The target is ComA, a transcriptional regulatory protein from Bacillus subtilis. The site is a largely helical surface with adjoining loop residues, offering a mix of nonpolar side chains, charged groups and exposed backbone. The binder is a 116-residue nanobody. All structures and binding effects here are computed, not measured.

Target sequence: MGSSHHHHHHSSGLVPRGSHMSSQKEQDVLTPRECLILQEVEKGFTNQEIADALHLSKRSIEYSLTSIFNKLNVGSRTEAVLIAKSDGVL

Starting nanobody: QVQLQESGGGLVQPGGSLRLSCAASGDISRYDILGWYRQSPGKQRELVATINSDGGTGHVYSVKGRFTISRENAKNAWYLQMNSLKPEDTGVYYCHALSDRLGFSWGQGTQVTVSS

Folding the sequences together gives this model.
Amino acid sequence: MGSSHHHHHHSSGLVPRGSHMSSQKEQDVLTPRECLILQEVEKGFTNQEIADALHLSKRSIEYSLTSIFNKLNVGSRTEAVLIAKSDGVL
Amino acid sequence: QVQLQESGGGLVQPGGSLRLSCAASGDISRYDILGWYRQSPGKQRELVATINSDGGTGHVYSVKGRFTISRENAKNAWYLQMNSLKPEDTGVYYCHALSDRLGFSWGQGTQVTVSS
Repeated sequence: MGSSHHHHHHSSGLVPRGSHMSSQKEQDVLTPRECLILQEVEKGFTNQEIADALHLSKRSIEYSLTSIFNKLNVGSRTEAVLIAKSDGVL
Repeated sequence: QVQLQESGGGLVQPGGSLRLSCAASGDISRYDILGWYRQSPGKQRELVATINSDGGTGHVYSVKGRFTISRENAKNAWYLQMNSLKPEDTGVYYCHALSDRLGFSWGQGTQVTVSS
């Protein structure tokens, strides 16, 4: 394992995570509920399983994932998890 | 954000029961989701059960039917009744309170050990 990753500015979520975008809007940050849902996605649970565990509807989970995808600027569950892990959200 | 403290953990034989309590320093009715998580050594913390502000409950499949979550708003507390315990239930159990407005809080954890 090499040196730390301090030498490069990647367009990963690390830069937009409040480093140089001091005007970050609340809608650009995952809510606590969105973080919770994404944690369960990372563990491989289906939308229905997450809904059952949180006593929410499947539709509510789908809406939350859409919000997460928009906030992370990603198009898939796999991308969302990878970006969130890179950003330290997960 | 409230401060949370778990109690009720311990050593129990397989098939036994334990009841965990989470005491909060403030008004738990302001939180959207109250919950219990657990963590085995070397593994990620996993969700166990939740209870919403309206009293609706959720459980992960592995504990459904064996564990029951409940809450007492008047005491600012919620509970996990664990029945039919198995060795795989062993871990540190954390209570958790979540509000989109107030953020989230974790307890310090209480050890549950299921072994003969």

Numbering runs sequentially along each chain, without an antibody scheme, and every substitution is in the binder. At the start, CDR3 covers the target's Pro32, Arg33 and Leu36, while CDR2 hydrogen-bonds along its Ala53, Leu54 and His55. The binder's Asp32, in CDR1, forms a salt bridge with target Arg33.

In the first mutant, G56N with L98R and G103I, predicted binding is weaker than in the starting design. No reliable pose emerges. Leu98 in CDR3 had rested on the target's Pro32, Arg33 and Leu36, and both glycines only grazed the target. An arginine beside Arg33 may be repelled, but its effect is not isolated.

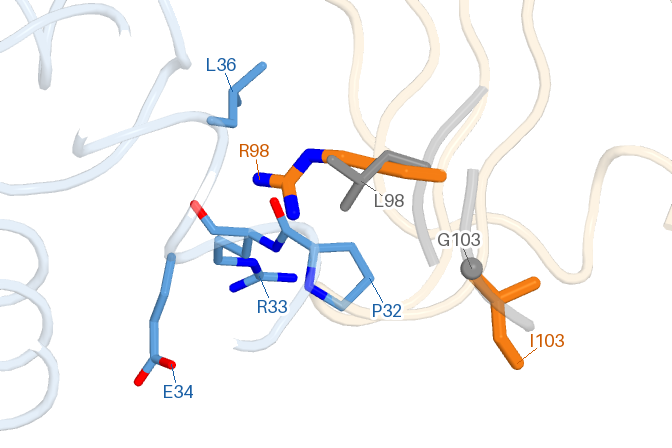
L98R and G103I overlaid on the earlier pose near target Pro32, Arg33 and Leu36, with old side chains gray, new ones orange and target residues blue. The close-ups each come from a single predicted structure, whose polar contacts are dashed; some don't hold up in repeat predictions, and the text doesn't count them.

Were the binder to take on N52I, T57Q and G58F, the expected result would be a loss of binding. In CDR2, Asn52 had hydrogen-bonded to the target backbone at Leu54 and His55, and the Thr57 backbone to His55. Isoleucine has no polar side chain to replace the amide, one possible reason the placement becomes uncertain.

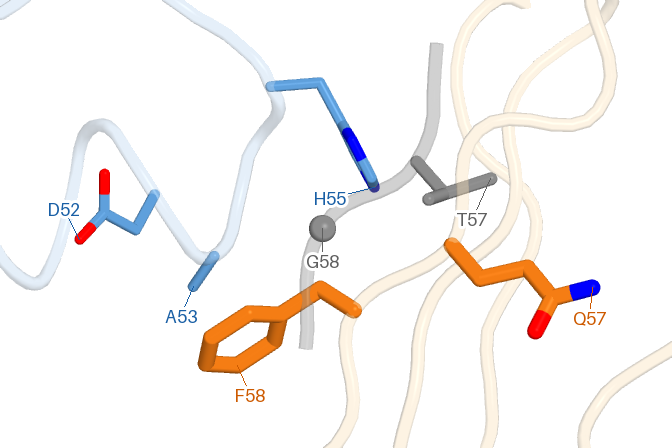
G58F and T57Q beside target Asp52, Ala53 and His55.

Predicted affinity for the D32Y and L98W mutant goes down. Tyrosine cannot keep the salt bridge to target Arg33, and tryptophan needs much more room than Leu98 did. Either could explain why the model finds no convincing complex.

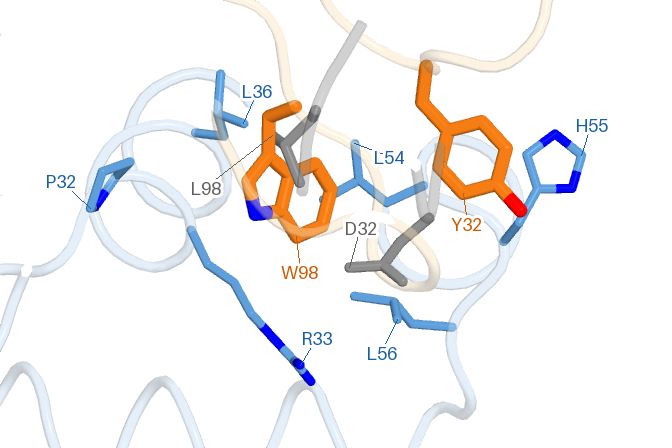
L98W and D32Y with target Pro32, Arg33, Leu36 and Leu54 to Leu56.

In the presence of N52Y, modelled binding appears diminished. The pose is no longer well defined. A short amide probably suits the backbone of target Leu54 and His55 better than tyrosine, whose hydroxyl lies beyond a rigid ring.

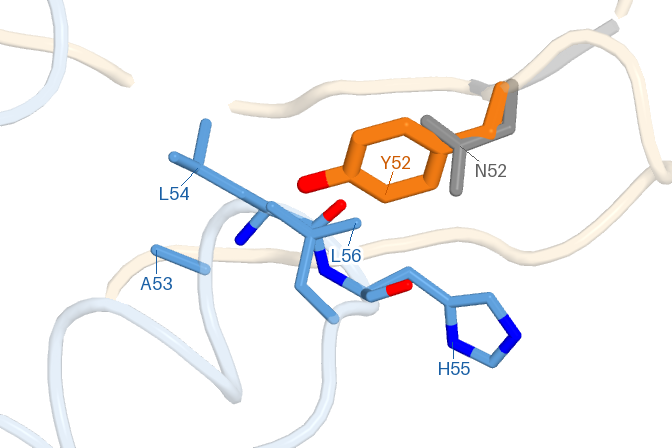
N52Y overlaid on the earlier pose beside target Ala53 to Leu56.

The mutant carrying G56Y, L98H and F104Y is predicted to bind less tightly than the best design so far. Leu98 and Phe104 had both leaned on target Pro32, and both become more polar while position 56 gains a ring. Without a trustworthy pose, the cause stays open.

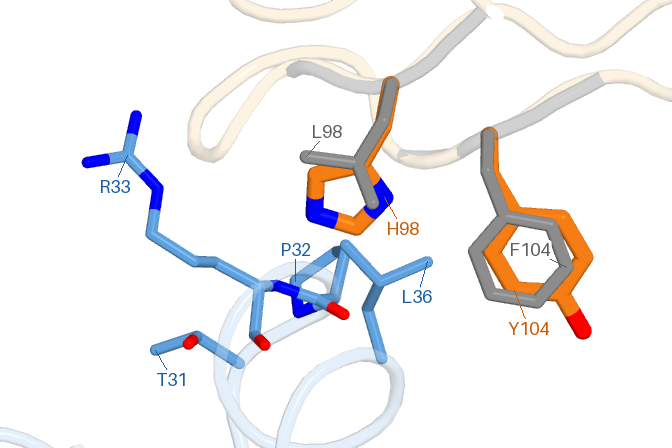
L98H and F104Y overlaid on the earlier pose near target Pro32, Arg33 and Leu36.

It seems from the model that G58L binds less strongly. Gly58 only brushed the target's Asp52, Ala53 and His55, and leucine gives no dependable placement. Its branched shape may fit poorly, though the contacts do not show why.

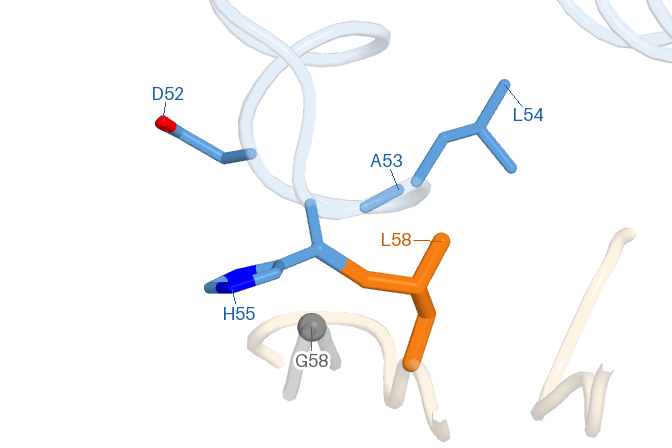
G58L beside target Asp52 to His55.

In the S99M mutant, the computed association with the target is weaker. Ser99 in CDR3 made only a glancing contact with target Pro32, so the contacts do not explain why methionine leaves the pose unresolved.

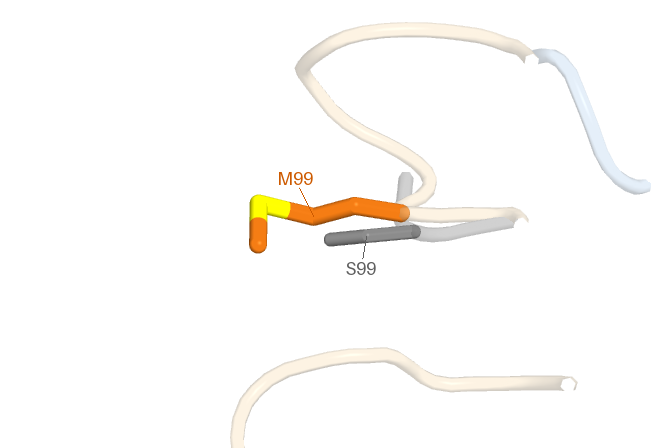
S99M, with no target residue close enough to draw.

Introducing T50V would be expected to cost binding. Thr50 in CDR2 had hydrogen-bonded to the backbone of target Ala53, and no firm pose survives. Valine has nearly the same shape but a methyl in place of the hydroxyl, which points to the lost hydrogen bond.

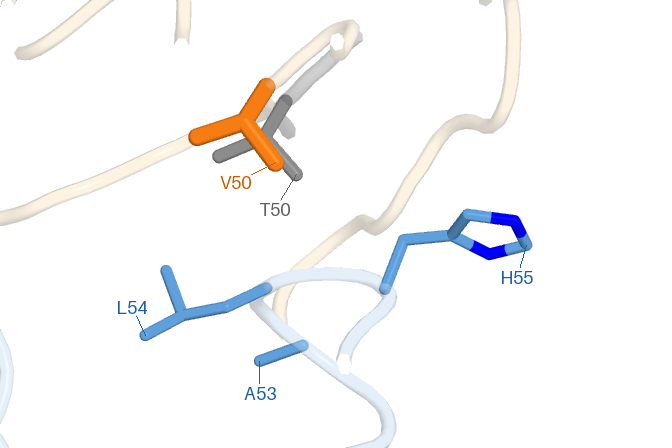
T50V beside target Ala53, Leu54 and His55.

With T50S, D100S and F104S together, predicted affinity falls. Serine keeps a hydroxyl at position 50, but removes the Asp100 carboxylate that bonded to the backbone of target Arg33 and the Phe104 ring that covered Pro32. The docking is uncertain, and the effects cannot be separated.

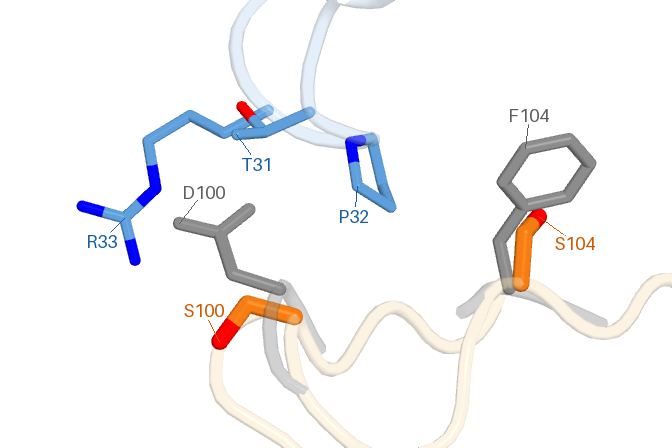
D100S and F104S overlaid on the earlier pose near target Thr31, Pro32 and Arg33.

In the presence of L98M, modelled binding appears enhanced. Methionine keeps leucine's packing on the target's Pro32 and Arg33, though not on Leu36. Elsewhere, the binder's Leu47 now meets target Ala53, and its Phe104 reaches Cys35. A flexible, unbranched nonpolar chain may let the surfaces settle together. L98M is carried forward.

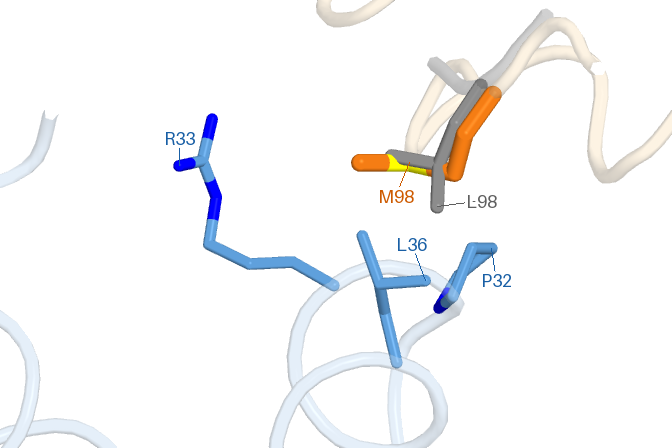
L98M against target Pro32, Arg33 and Leu36.

The mutant adding T57V, D100Y and G103L is predicted to bind far less tightly than the best design so far. Asp100 had both packed on target Pro32 and bonded to the Arg33 backbone. Replacing it with a ring while enlarging nearby Gly103 could crowd CDR3, but there is no reliable pose to check, and T57V may contribute.

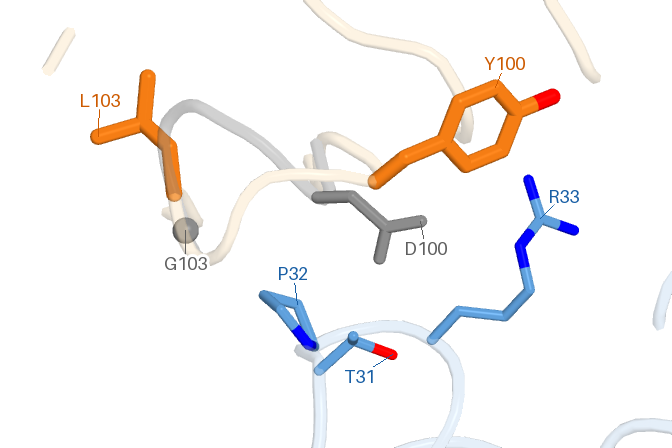
D100Y and G103L overlaid on the earlier pose near target Thr31, Pro32 and Arg33.

The S99E and F104N mutant seems, in the model, to bind more strongly. Glu99 is as peripheral as serine was. Where Phe104 packed on the target's Pro32 and Cys35, asparagine packs on Pro32 and Leu36 and hydrogen-bonds to the Pro32 backbone. The binder's Asn52 also gains packing on target His55. The new bond is a plausible contributor, but neither substitution is tested alone. Both are kept.

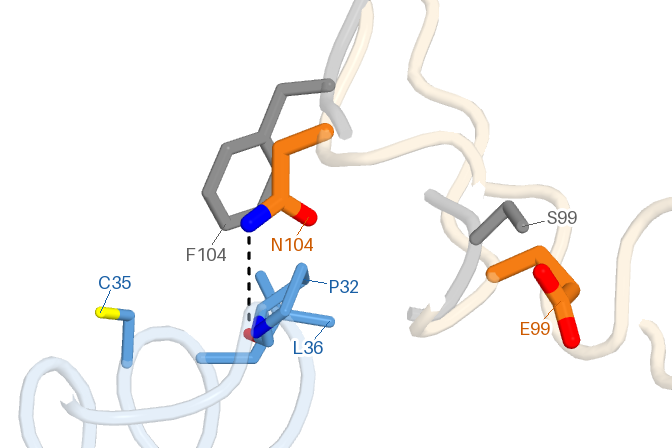
F104N and S99E with target Pro32, Cys35 and Leu36.

In the mutant combining T50I, G58L and D100E, predicted binding is far weaker than in the best design so far. The model cannot place it with confidence. Isoleucine removes the hydroxyl of Thr50, which bonded to target Ala53 while the residue also packed on Leu54. G58L was already unfavorable alone, and the carboxylate at 100 moves outward.

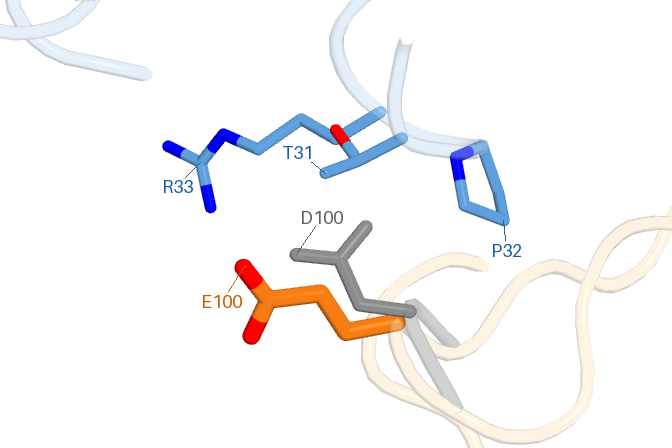
D100E overlaid on the earlier pose near target Thr31, Pro32 and Arg33.

Were the binder to take on D100E alone, the predicted result would be a loss of binding. Glutamate keeps the charge, yet loses the hydrogen bond to the backbone of target Arg33 and only skims Pro32. One extra methylene apparently puts the carboxylate out of register.

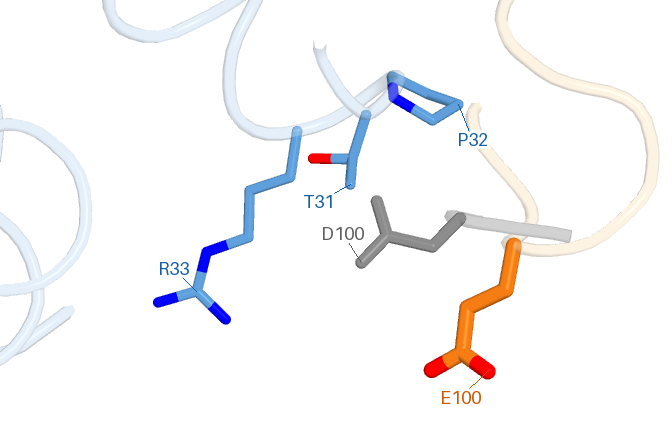
D100E beside target Thr31, Pro32 and Arg33.

Predicted affinity for T50I with D54H drops sharply. The binder's Asp54 had little contact with target His55, whereas Thr50 held the Ala53 backbone. The unresolved pose fits a need for that hydroxyl, although histidine could share responsibility.

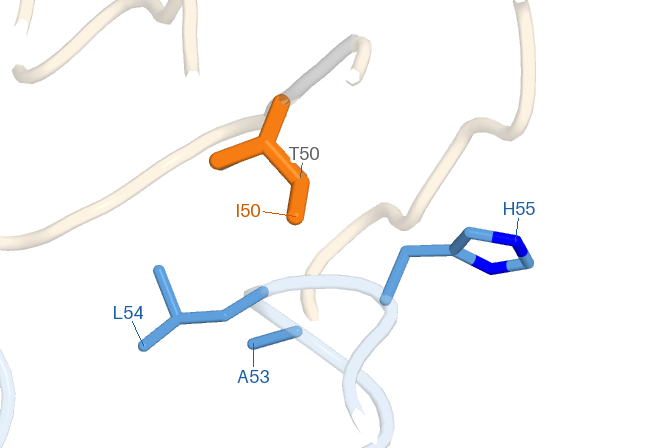
T50I overlaid on the earlier pose beside target Ala53, Leu54 and His55.

With D54E, T57Y and G58W present, computed binding appears enhanced. Tryptophan packs on the target's Asp52 and Ala53, which glycine hardly reached. Tyr57 gives up the backbone hydrogen bond to target His55, and Glu54 makes no lasting contact. The binder's Thr50 gains a bond to His55, and its Ile33 packs on Leu54. In exchange, its Leu47 leaves Ala53 and Leu54, and Thr50 leaves Leu54. The broad indole may cover this surface better than leucine could, but the gain belongs to the trio, and all three are carried forward.

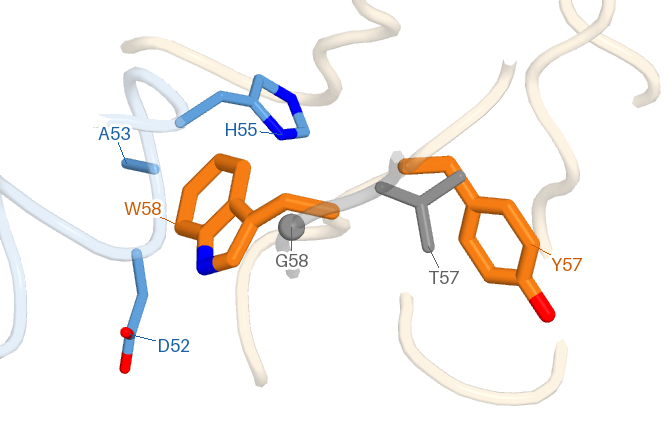
G58W and T57Y beside target Asp52, Ala53 and His55.

The E54D reversion is predicted to bind about as tightly as the best design so far. Neither acid stays in touch with the target, suggesting that D54E added little to the previous gain. Glu54 is retained.

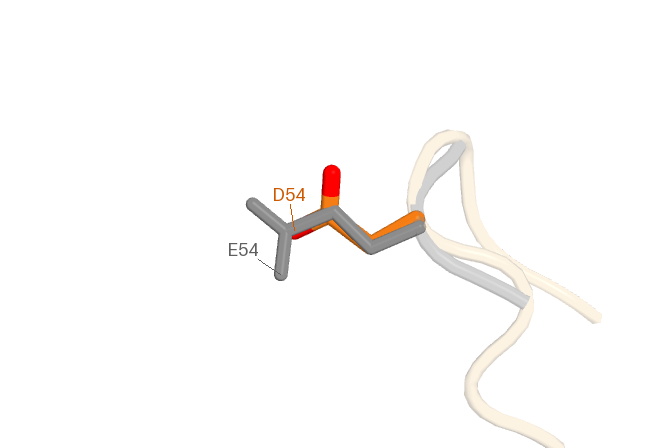
E54D, with no target residue close enough to draw.

It seems from the prediction that D100P binds less strongly. Proline has no side-chain acceptor for the backbone of target Arg33, and it makes only faint contact with Pro32. As with glutamate, the missing hydrogen bond is a likely cause, and proline may also constrain the loop.

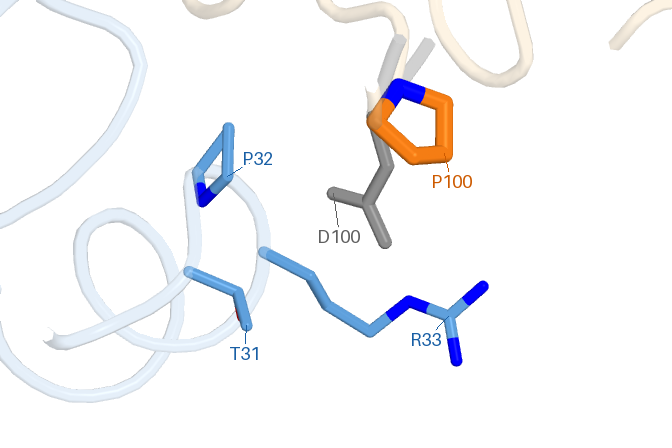
D100P beside target Thr31, Pro32 and Arg33.

The best design overall carries D54E, T57Y, G58W, L98M, S99E and F104N. It is predicted to bind far better than the starting nanobody, with a confidently modelled interface.

Final sequence: QVQLQESGGGLVQPGGSLRLSCAASGDISRYDILGWYRQSPGKQRELVATINSEGGYWHVYSVKGRFTISRENAKNAWYLQMNSLKPEDTGVYYCHAMEDRLGNSWGQGTQVTVSS

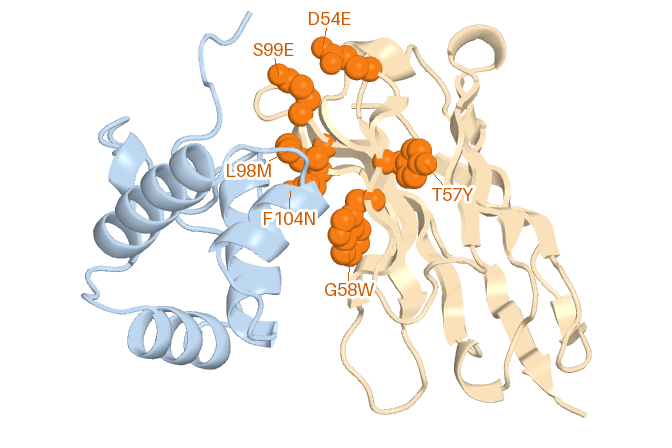
The final complex, with the target pale blue, the binder pale orange and side chains that differ from the start as orange spheres.

The predictions favor a binder that pairs close packing with short polar side chains reaching the target's backbone. At the target's Pro32, Arg33 and Leu36, they favor flexible, nonpolar methionine at binder position 98, which touches all three in the final model. Aspartate at 100 bonds to the Arg33 backbone, and asparagine at 104, introduced with Glu99, bonds to that of Pro32.

Along the target's Asp52 to His55, they favor the hydroxyl of Thr50, asparagine at 52 against His55, and a broad tryptophan at 58, supported only in company with Tyr57. The binder's Ile33 covers target Leu54, and its His96 meets Leu36. Its framework residues Gln44, Arg45 and Leu47 contact the target's Glu42, Lys43 and Glu40, respectively, though none of these supporting positions is varied.

The predictions argue against removing the hydroxyl at 50, lengthening the acid at 100 or replacing it with proline, and placing tyrosine at 52, leucine at 58 or methionine at 99. Arginine and rings at 98 are also suspect, but appear only in combinations. Position 54 accepts either acid.